# Designing a minibinder for a Rubinisphaera STAS domain-containing protein

Target, the STAS domain-containing protein from Rubinisphaera: MASRFVPMDNISPTKLFDVERRDNITILHLAPHPFTQRYESIHHEYNVVMKQMEDLSPPYLVFDFSDCRYIDSIMVGTIVQLTHRARDLDGNAVLIHVSTQIEDILRSLMMLESRKAIWQAYPSYEEAIKDLPW

Starting binder: MSKKERKDEEQEELQELLEAFLEAIFELIFFMEEMGVDDEEIKEVEKLADKIFRAFRKAMKEKLKKEEKK

Backbone model:
């Protein structure tokens, strides 16, 4: 668990994801840092996930929003790219634990619950895996 | 083409434009990092991208609100 600390934010970079594998599913836990423009390296984080996807083809990604209360353009752009790459490899990606506030944003952008939706969203991992392969 | 079909196409085109924008920003950041561009300059690009993203969100929300009134 991240400890409570006074901001001395020149000490550690913020990761976009914590990556977890469960069998053939890759869970990407979105970091709790809500507005950092100080991601450690988008290049590195993307490449780590890409390598895992190639090793587990077809890749199935789960973007976990449990600790996420904020989205920005970099976060959304990165998960859009990863989703498209998973689909290029005949896999797919879904979202879990999306808060009501973030869900409203994504819906208004037609990224959820529309004809052009990018993702389906599920209340939990358990609900999501019942519908595999999405 | 009906009025509803034209509006649906416009909304879909706007969503497609947003996706293209977000992908382009990702690629720009990716390239800047690869070239060793200073973190402070990358932060300024990220801030501008996020400002544009928020403006787009507001515009889309207002468009949907107007459609509901009709």
């Amino acid at each position: 668990m991240a400890s409570r600390f006074v901001p001395m934010d020149n000490i550690s970079p913020t990761k976009l994801f914590d990556v977890e594998r469960r069998d053939n599913i890759t869970i990407l836990h979105l970091a709790p840092h809500p507005f950092t423009q100080r991601y450690e390296s988008i290049h590195h984080e993307y490449n780590v996930v890409m390598k895992q996807m190639e090793d587990l083809s077809p890749p199935y990604l789960v973007f976990d929003f449990s600790d996420c209360r904020y989205i920005d353009s970099i976060m959304v752009g990165t998960i859009v790219q990863l989703t498209h790459r998973a689909r290029d490899l005949d896999g797919n990606a879904v979202l879990i634990h999306v808060s009501t506030q973030i869900e409203d944003i994504l819906r208004s952008l037609m990224m959820l619950e529309s004809r052009k939706a990018i993702w389906q969203a599920y209340p939990s991992y358990e609900e999501a895996i019942k519908d595999l392969p999405w | 083409m009906s009025k509803k079909e034209r509006k649906d196409e416009e909304q879909e085109e706007l969503q497609e434009l947003l996706e293209a924008f977000l992908e382009a920003i990702f690629e720009l950041i990716f390239f800047m990092e690869e070239m060793g561009v200073d973190d402070e300059e990358i932060k300024e690009v990220e801030k501008l991208a996020d400002k544009i993203f928020r403006a787009f969100r507001k515009a889309m929300k207002e468009k949907l609100k107007k459609e509901e009134k009709k």

Nothing here rests on a binding measurement: every structure and every outcome is a computed prediction.

## 1. K43E+R54T

K43E+R54T in the binder was expected to leave affinity essentially intact. On the binder's second helix, K43 had leaned against target R38, whereas glutamate only grazed it. Threonine gave up R54's faint touch on target Y70. Neither contact seemed essential, and the starting design remained our template, the best design so far.

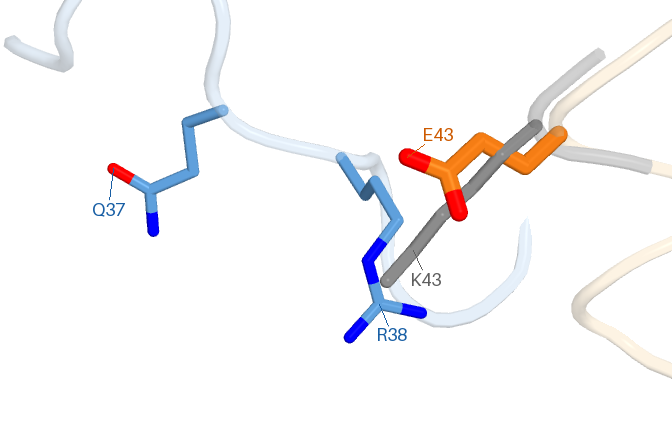
K43E near target Q37 and R38, with the old side chain gray, the new one orange and target residues blue. Throughout, dashed lines are the polar contacts of just the one model drawn; some don't hold up in repeat predictions, and the text doesn't count them.

## 2. E12D+L22D

Owing to E12D+L22D, the modelled complex weakened sharply. On the first helix, binder L22 had rested against target S73 and V76. The binder now adopted a different pose, with D22 forming a salt bridge to target R38 and hydrogen bonds to Y39 and S73. Binder D12 lost hold of target R115 and K116. Plausibly, the charge at 22 was too costly to bury in the old site. We kept the template.

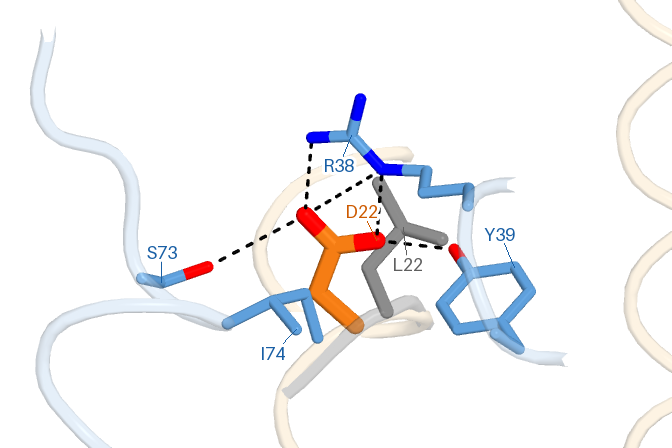
L22D with target R38, Y39, S73 and I74, the old binder laid onto the new pose.

## 3. E33A+K47E

In the E33A+K47E variant, the binder's predicted hold was weaker, so the template stayed. Binder E33 had hydrogen-bonded to target S41 and the backbone of I42 and H43, which alanine's methyl group cannot do. Position 47 had no lasting contact either way, so I would suspect E33A, though the two were not separated.

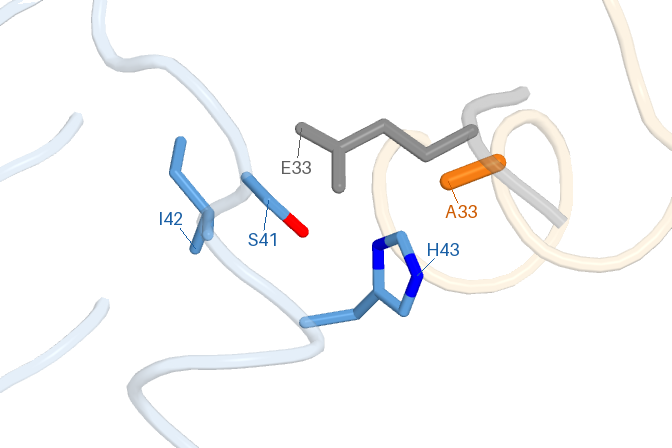
E33A beside target S41, I42 and H43.

## 4. F30W+E34Q+K43M+R57D

Put simply, F30W+E34Q+K43M+R57D was predicted to make this binder stick much as before. Tryptophan kept F30's contact with target H43 but lost Y46, while binder Q34 and M43 contributed little contact. Binder D57 stayed against target I105 and L109 and added a hydrogen bond to S108, suggesting that arginine's positive charge was dispensable there. The template was unchanged.

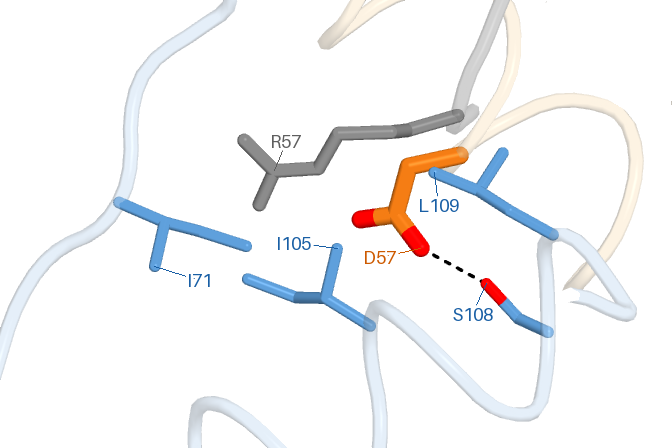
R57D among target I71, I105, S108 and L109.

## 5. L18K+F30Y

L18K+F30Y, compared with the template, produced far looser predicted binding and was dropped. Binder L18 had nestled against target L109 and M111. Lysine hydrogen-bonded to the L109 backbone but let go of M111. Binder Y30 kept target H43 and Y46 and added a hydrogen bond to N47. The likelier problem, then, was placing a charge against a hydrophobic patch.

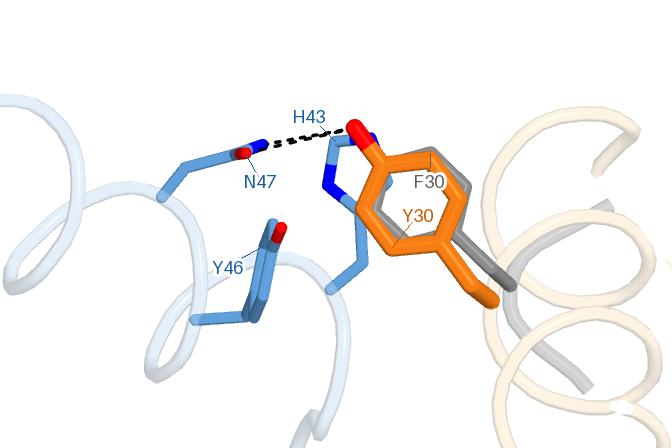
F30Y with target H43, Y46 and N47.

## 6. E12M+Q15L

E12M+Q15L in the binder was expected to lower affinity greatly, and we set it aside. Methionine traded E12's salt bridge with target R115 for contact with M110, while binder L15 reached target L109 as well as M110. Farther along, binder L22 slipped off target V76. The extra hydrophobic contact may have shifted the helix, but these contacts do not explain so large a loss.

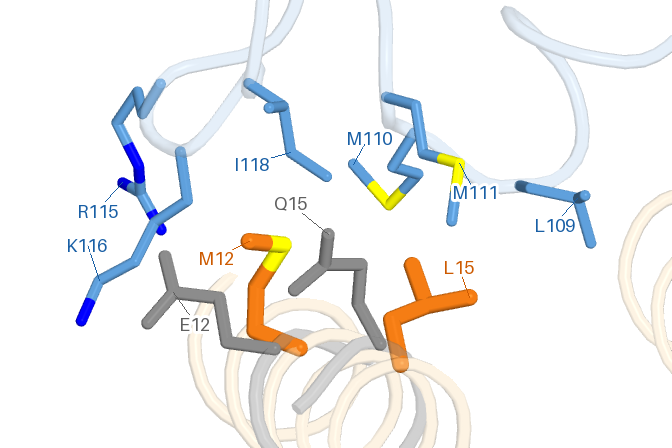
Q15L and E12M near target L109, M110, M111, R115 and K116.

## 7. E16Q+L18Y+L22Q+L64N

Owing to E16Q+L18Y+L22Q+L64N, the predicted complex weakened severely. Binder Y18 left target L109 and M111, and binder Q22 merely brushed S73 and V76. Binder Q16 lost the salt bridge to target K116, and N64 loosened from target S108. No single substitution can be blamed, but again large losses accompanied replacing the leucines at 18 and 22. The template stood.

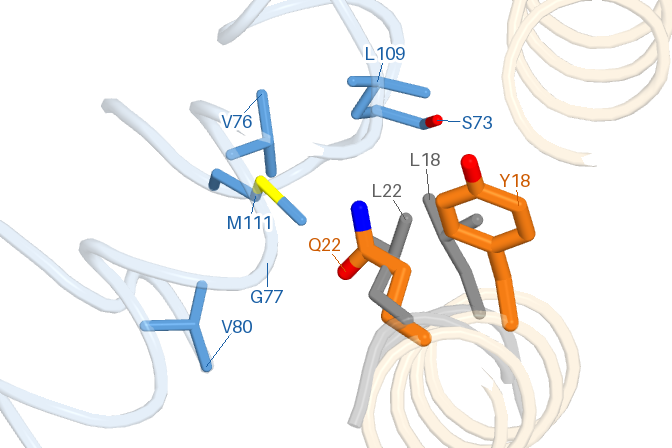
L22Q and L18Y with target S73, V76, V80, L109 and M111.

## 8. Q11M+A49I

In the Q11M+A49I variant, the modelled hold on the target was weaker, and we discarded it. Binder M11 met target M110 as glutamine had, and I49, like alanine, only skimmed target S73. Nearby, however, binder D50 lost a backbone hydrogen bond to target S73, and binder F53 left D72. Perhaps the branched isoleucine crowded this corner.

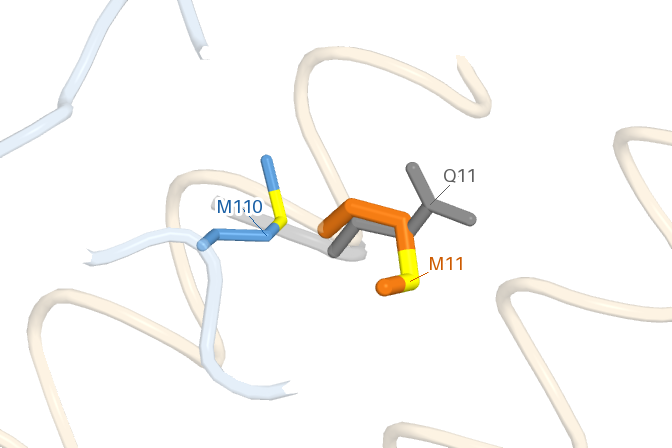
Q11M beside target M110.

## 9. F53M+L64F

Put simply, F53M+L64F left this binder sticking about as well as before in the prediction. Methionine preserved F53's contacts with target D72, S73 and L109, though not V76, so a flexible hydrophobic chain could apparently stand in for the ring. Binder F64 lost target S108 at no evident net cost. We stayed with the template.

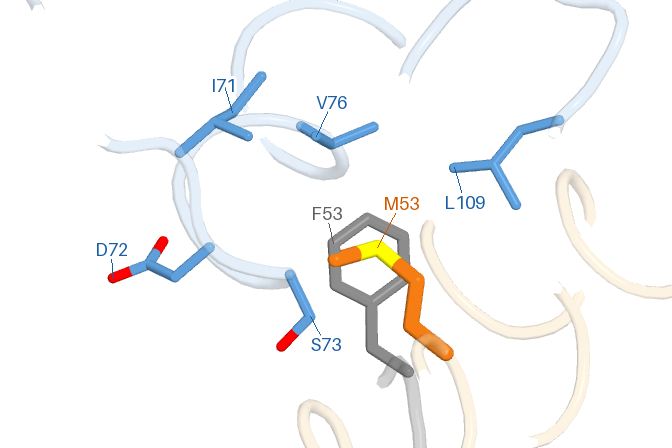
F53M among target I71, D72, S73, V76 and L109.

## 10. E12N+D50E

E12N+D50E, set against the template, produced roughly equivalent computed binding and was not adopted. Binder N12 still touched target K116 but lacked the salt bridge to R115, which makes that bridge look optional. Binder E50 hydrogen-bonded to both the side chain and backbone of target S73, while bringing its negative charge close to D72. Those effects may have cancelled.

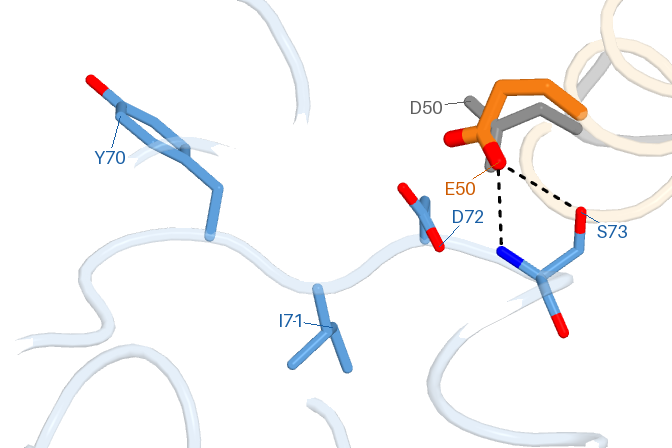
D50E near target Y70, I71, D72 and S73.

## 11. F26S+F53Q

F26S+F53Q in the binder was expected to lower affinity steeply. Binder F26 had spanned target I42, Y46, T78 and Q81. Serine hydrogen-bonded to T78 and Q81 but no longer reached I42 or Y46. Binder Q53 likewise hydrogen-bonded to target S73 while losing D72 and V76. The new bonds apparently could not repay the lost nonpolar surface, and the template remained.

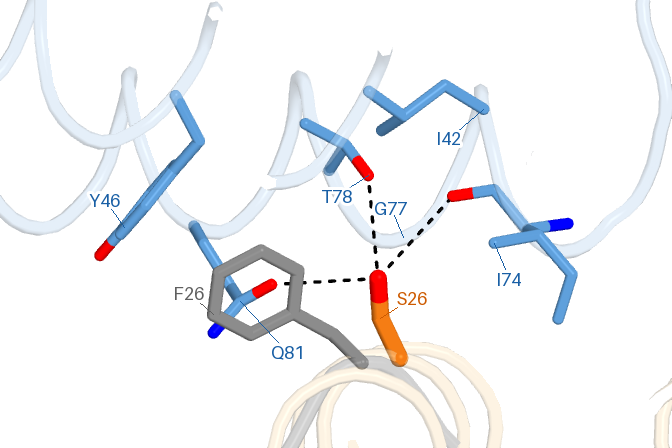
F26S with target I42, Y46, G77, T78 and Q81.

## 12. E16Y+E19V+E23K+E33Q

Owing to E16Y+E19V+E23K+E33Q, the modelled complex changed little in strength, so the template held. Binder Y16 gave up the salt bridge to target K116, and V19 only brushed the surface around target I118. Binder K23 kept a hydrogen bond to target H84 despite reversing the charge. Binder Q33 lost target S41 and I42 but, unlike alanine, still hydrogen-bonded to H43, which may have sufficed.

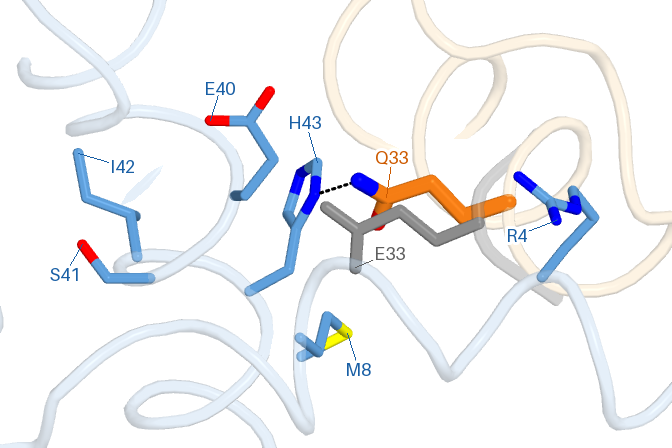
E33Q near target E40, S41, I42 and H43.

## 13. E12Y+E27D+F30V+A49D

In the E12Y+E27D+F30V+A49D variant, the predicted hold was weaker, and we kept the template. Binder Y12 lay against target M110, R115 and K116 without a salt bridge, and D27 remained marginal at target Q81. Binder V30 lost target Y46. Binder D49 hydrogen-bonded to target S73, but added an acid next to the binder's own D50. The contacts single out no cause.

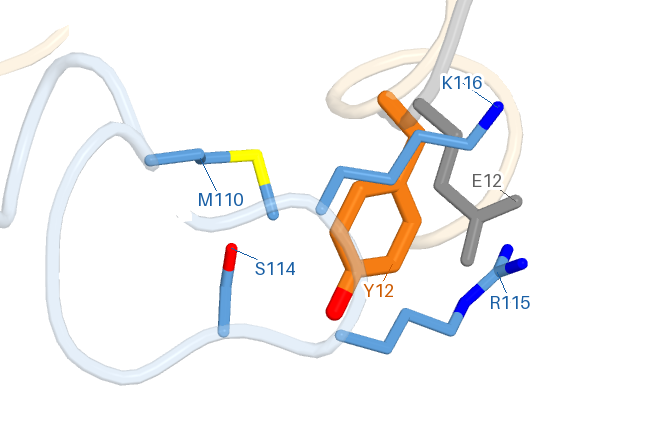
E12Y with target M110, S114, R115 and K116.

## 14. E23F+F26L+F30M+A49V

Put simply, E23F+F26L+F30M+A49V was predicted to make this binder stick less tightly, and it went no further. Binder L26 retained only target Q81, although M30 covered I42, H43 and Y46. Binder F23 forfeited the hydrogen bond to target H84, and V49 hardly met target S73. As with serine, I would infer that leucine filled the site at 26 less well than phenylalanine.

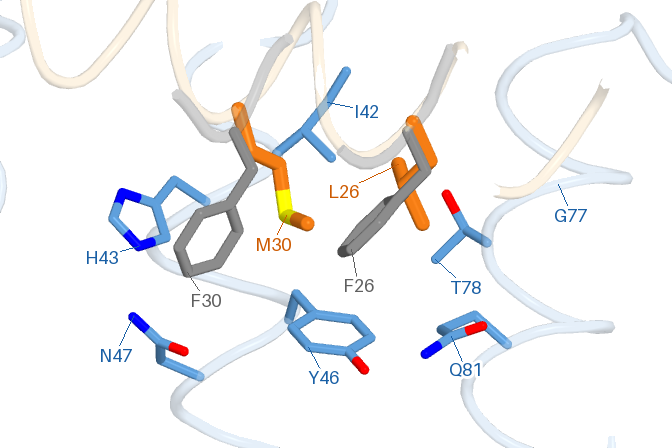
F26L and F30M among target I42, H43, Y46, T78 and Q81.

## 15. E46M+R57I

E46M+R57I, compared with the template, produced tighter predicted binding, and this variant became the new template. Binder M46 kept glutamate's contact with target I74 and also reached T36. Binder I57 lay against target I105 and L109, as arginine had, while binder K61 gained contact with S108. Both substitutions replaced a charge facing hydrophobic residues with a nonpolar side chain, probably making burial cheaper, though we cannot divide the credit.

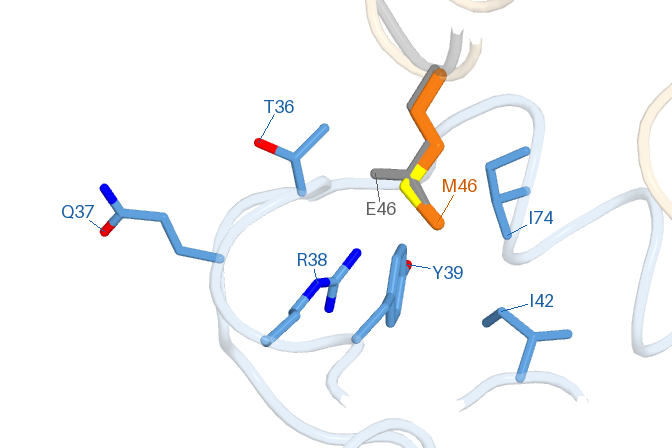
E46M with target T36, R38, Y39, I42 and I74.

## 16. Q15R+A49H+F53L+K61Y

Q15R+A49H+F53L+K61Y in the binder was expected to lower affinity, so the new template stayed. Binder R15 approached the similarly charged target K116, and the salt bridges from binder E12 and E16 disappeared. Binder H49 hydrogen-bonded to target S73, but L53 lost target D72 and V76, and Y61 left target S108. Repulsion and thinner packing could both have contributed.

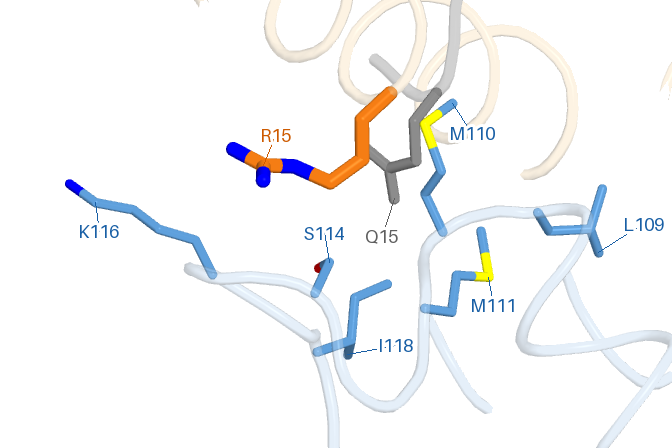
Q15R near target L109, M110, M111 and K116.

## 17. E23M+F30V

Owing to E23M+F30V, the computed complex neither strengthened nor weakened appreciably, and the template was retained. Binder M23 lay along target V80 and H84 without glutamate's hydrogen bond. Binder V30 again kept target H43 and lost Y46. So neither that bond nor a ring at 30 seemed indispensable, and F30V alone probably did not explain the loss in variant 13.

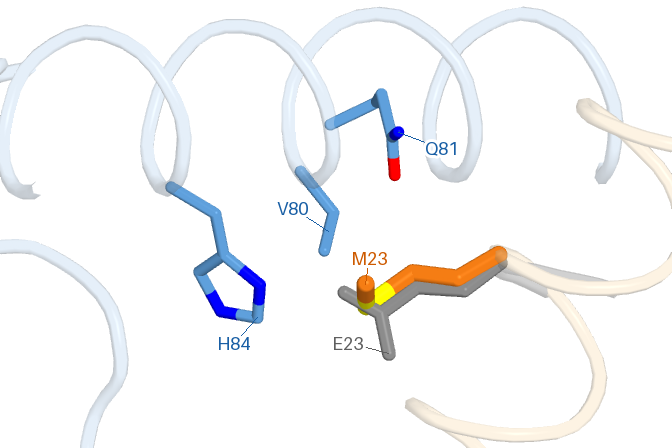
E23M beside target V80, Q81 and H84.

## 18. E16Y+E19V+I29R+A49S

In the E16Y+E19V+I29R+A49S variant, the predicted hold was stronger, making it our next template. Binder R29 kept isoleucine's contact with target I42, added I74 and hydrogen-bonded to the Y39 backbone, as suits a long chain with a polar tip. Binder S49 hydrogen-bonded to target S73 with little added bulk. Binder Y16 lost target K116, and V19 loosened from I118. That pair had also appeared in variant 12 without a gain, which points toward R29, S49 or both, without proving it.

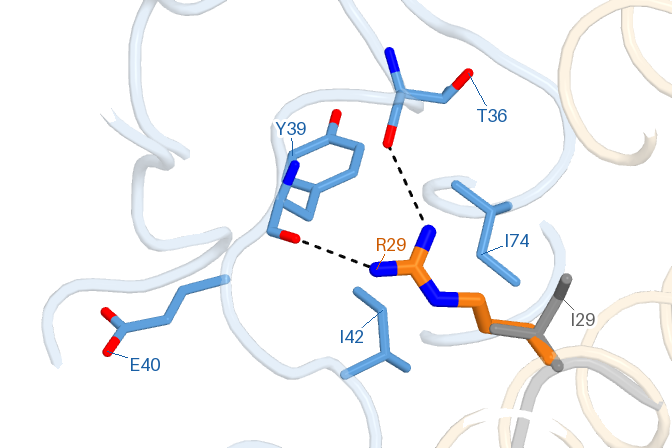
I29R with target T36, Y39, E40, I42 and I74.

## 19. E12Q+M46Q+F53Y+F56W

Put simply, E12Q+M46Q+F53Y+F56W made this binder stick less tightly in the prediction, and it was not carried forward. Binder Q12 still met target K116, and W56 only skimmed target L109. Binder Y53 hydrogen-bonded to the backbone of target I71, while Q46 put a polar group back against target I74. Elsewhere, binder L18 lost target M111, and R29 lost its bond to target Y39. The added polarity may have unsettled the fit.

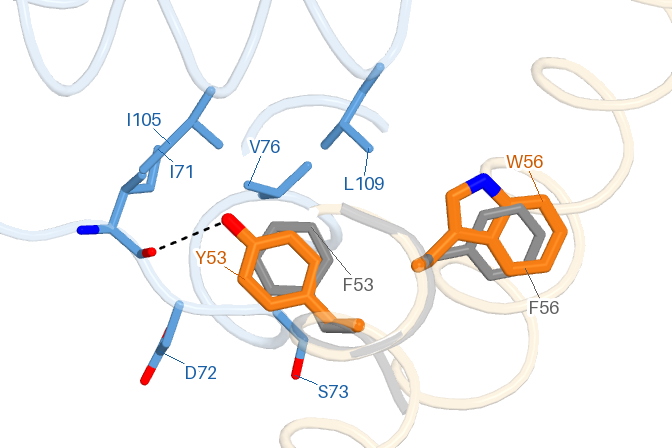
F53Y and F56W among target I71, D72, S73, V76, I105 and L109.

## What the predictions favor for this target

The best design was variant 18, carrying E16Y+E19V+I29R+E46M+A49S+R57I. It had a confidently modelled interface and was predicted to bind far better than the starting design.

Final binder: MSKKERKDEEQEELQYLLVAFLEAIFELRFFMEEMGVDDEEIKEVMKLSDKIFRAFIKAMKEKLKKEEKK

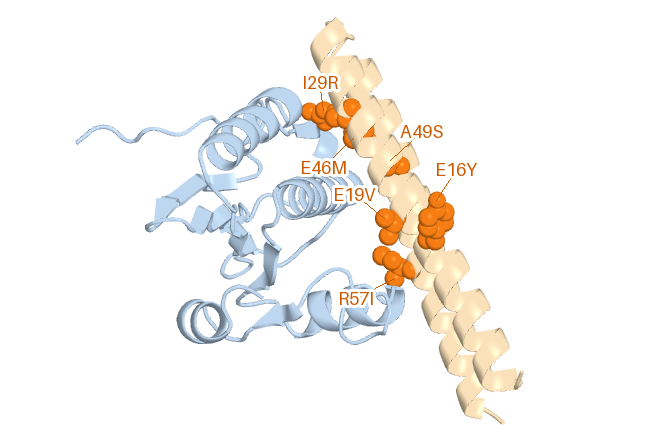
The whole final complex, with the target pale blue, the binder pale orange and side chains that differ from the start as orange spheres.

Most substitutions were made in groups, so these preferences are inferences. The predictions favor a hydrophobic core: binder L18 against target L109 and M111, L22 against V76, and F26 across I42, Y46 and T78. Binder position 53 suited phenylalanine or methionine, and the gain from M46 and I57 together favors nonpolar side chains facing target I74, I105 and L109.

Around that core, the predictions favor well-placed hydrogen bonds: binder R29 to the backbone of target Y39, glutamate or glutamine at 33 toward target H43, and a small serine at 49 to target S73. Every variant with a larger residue at 49 fared worse. Binder positions 23, 30 and 43 were more forgiving, and the salt bridges to target R115 and K116 appeared dispensable.

Above all, the predictions argue against putting polar or charged residues at binder positions 18 and 22, or shrinking F26, even when the replacement makes a new hydrogen bond.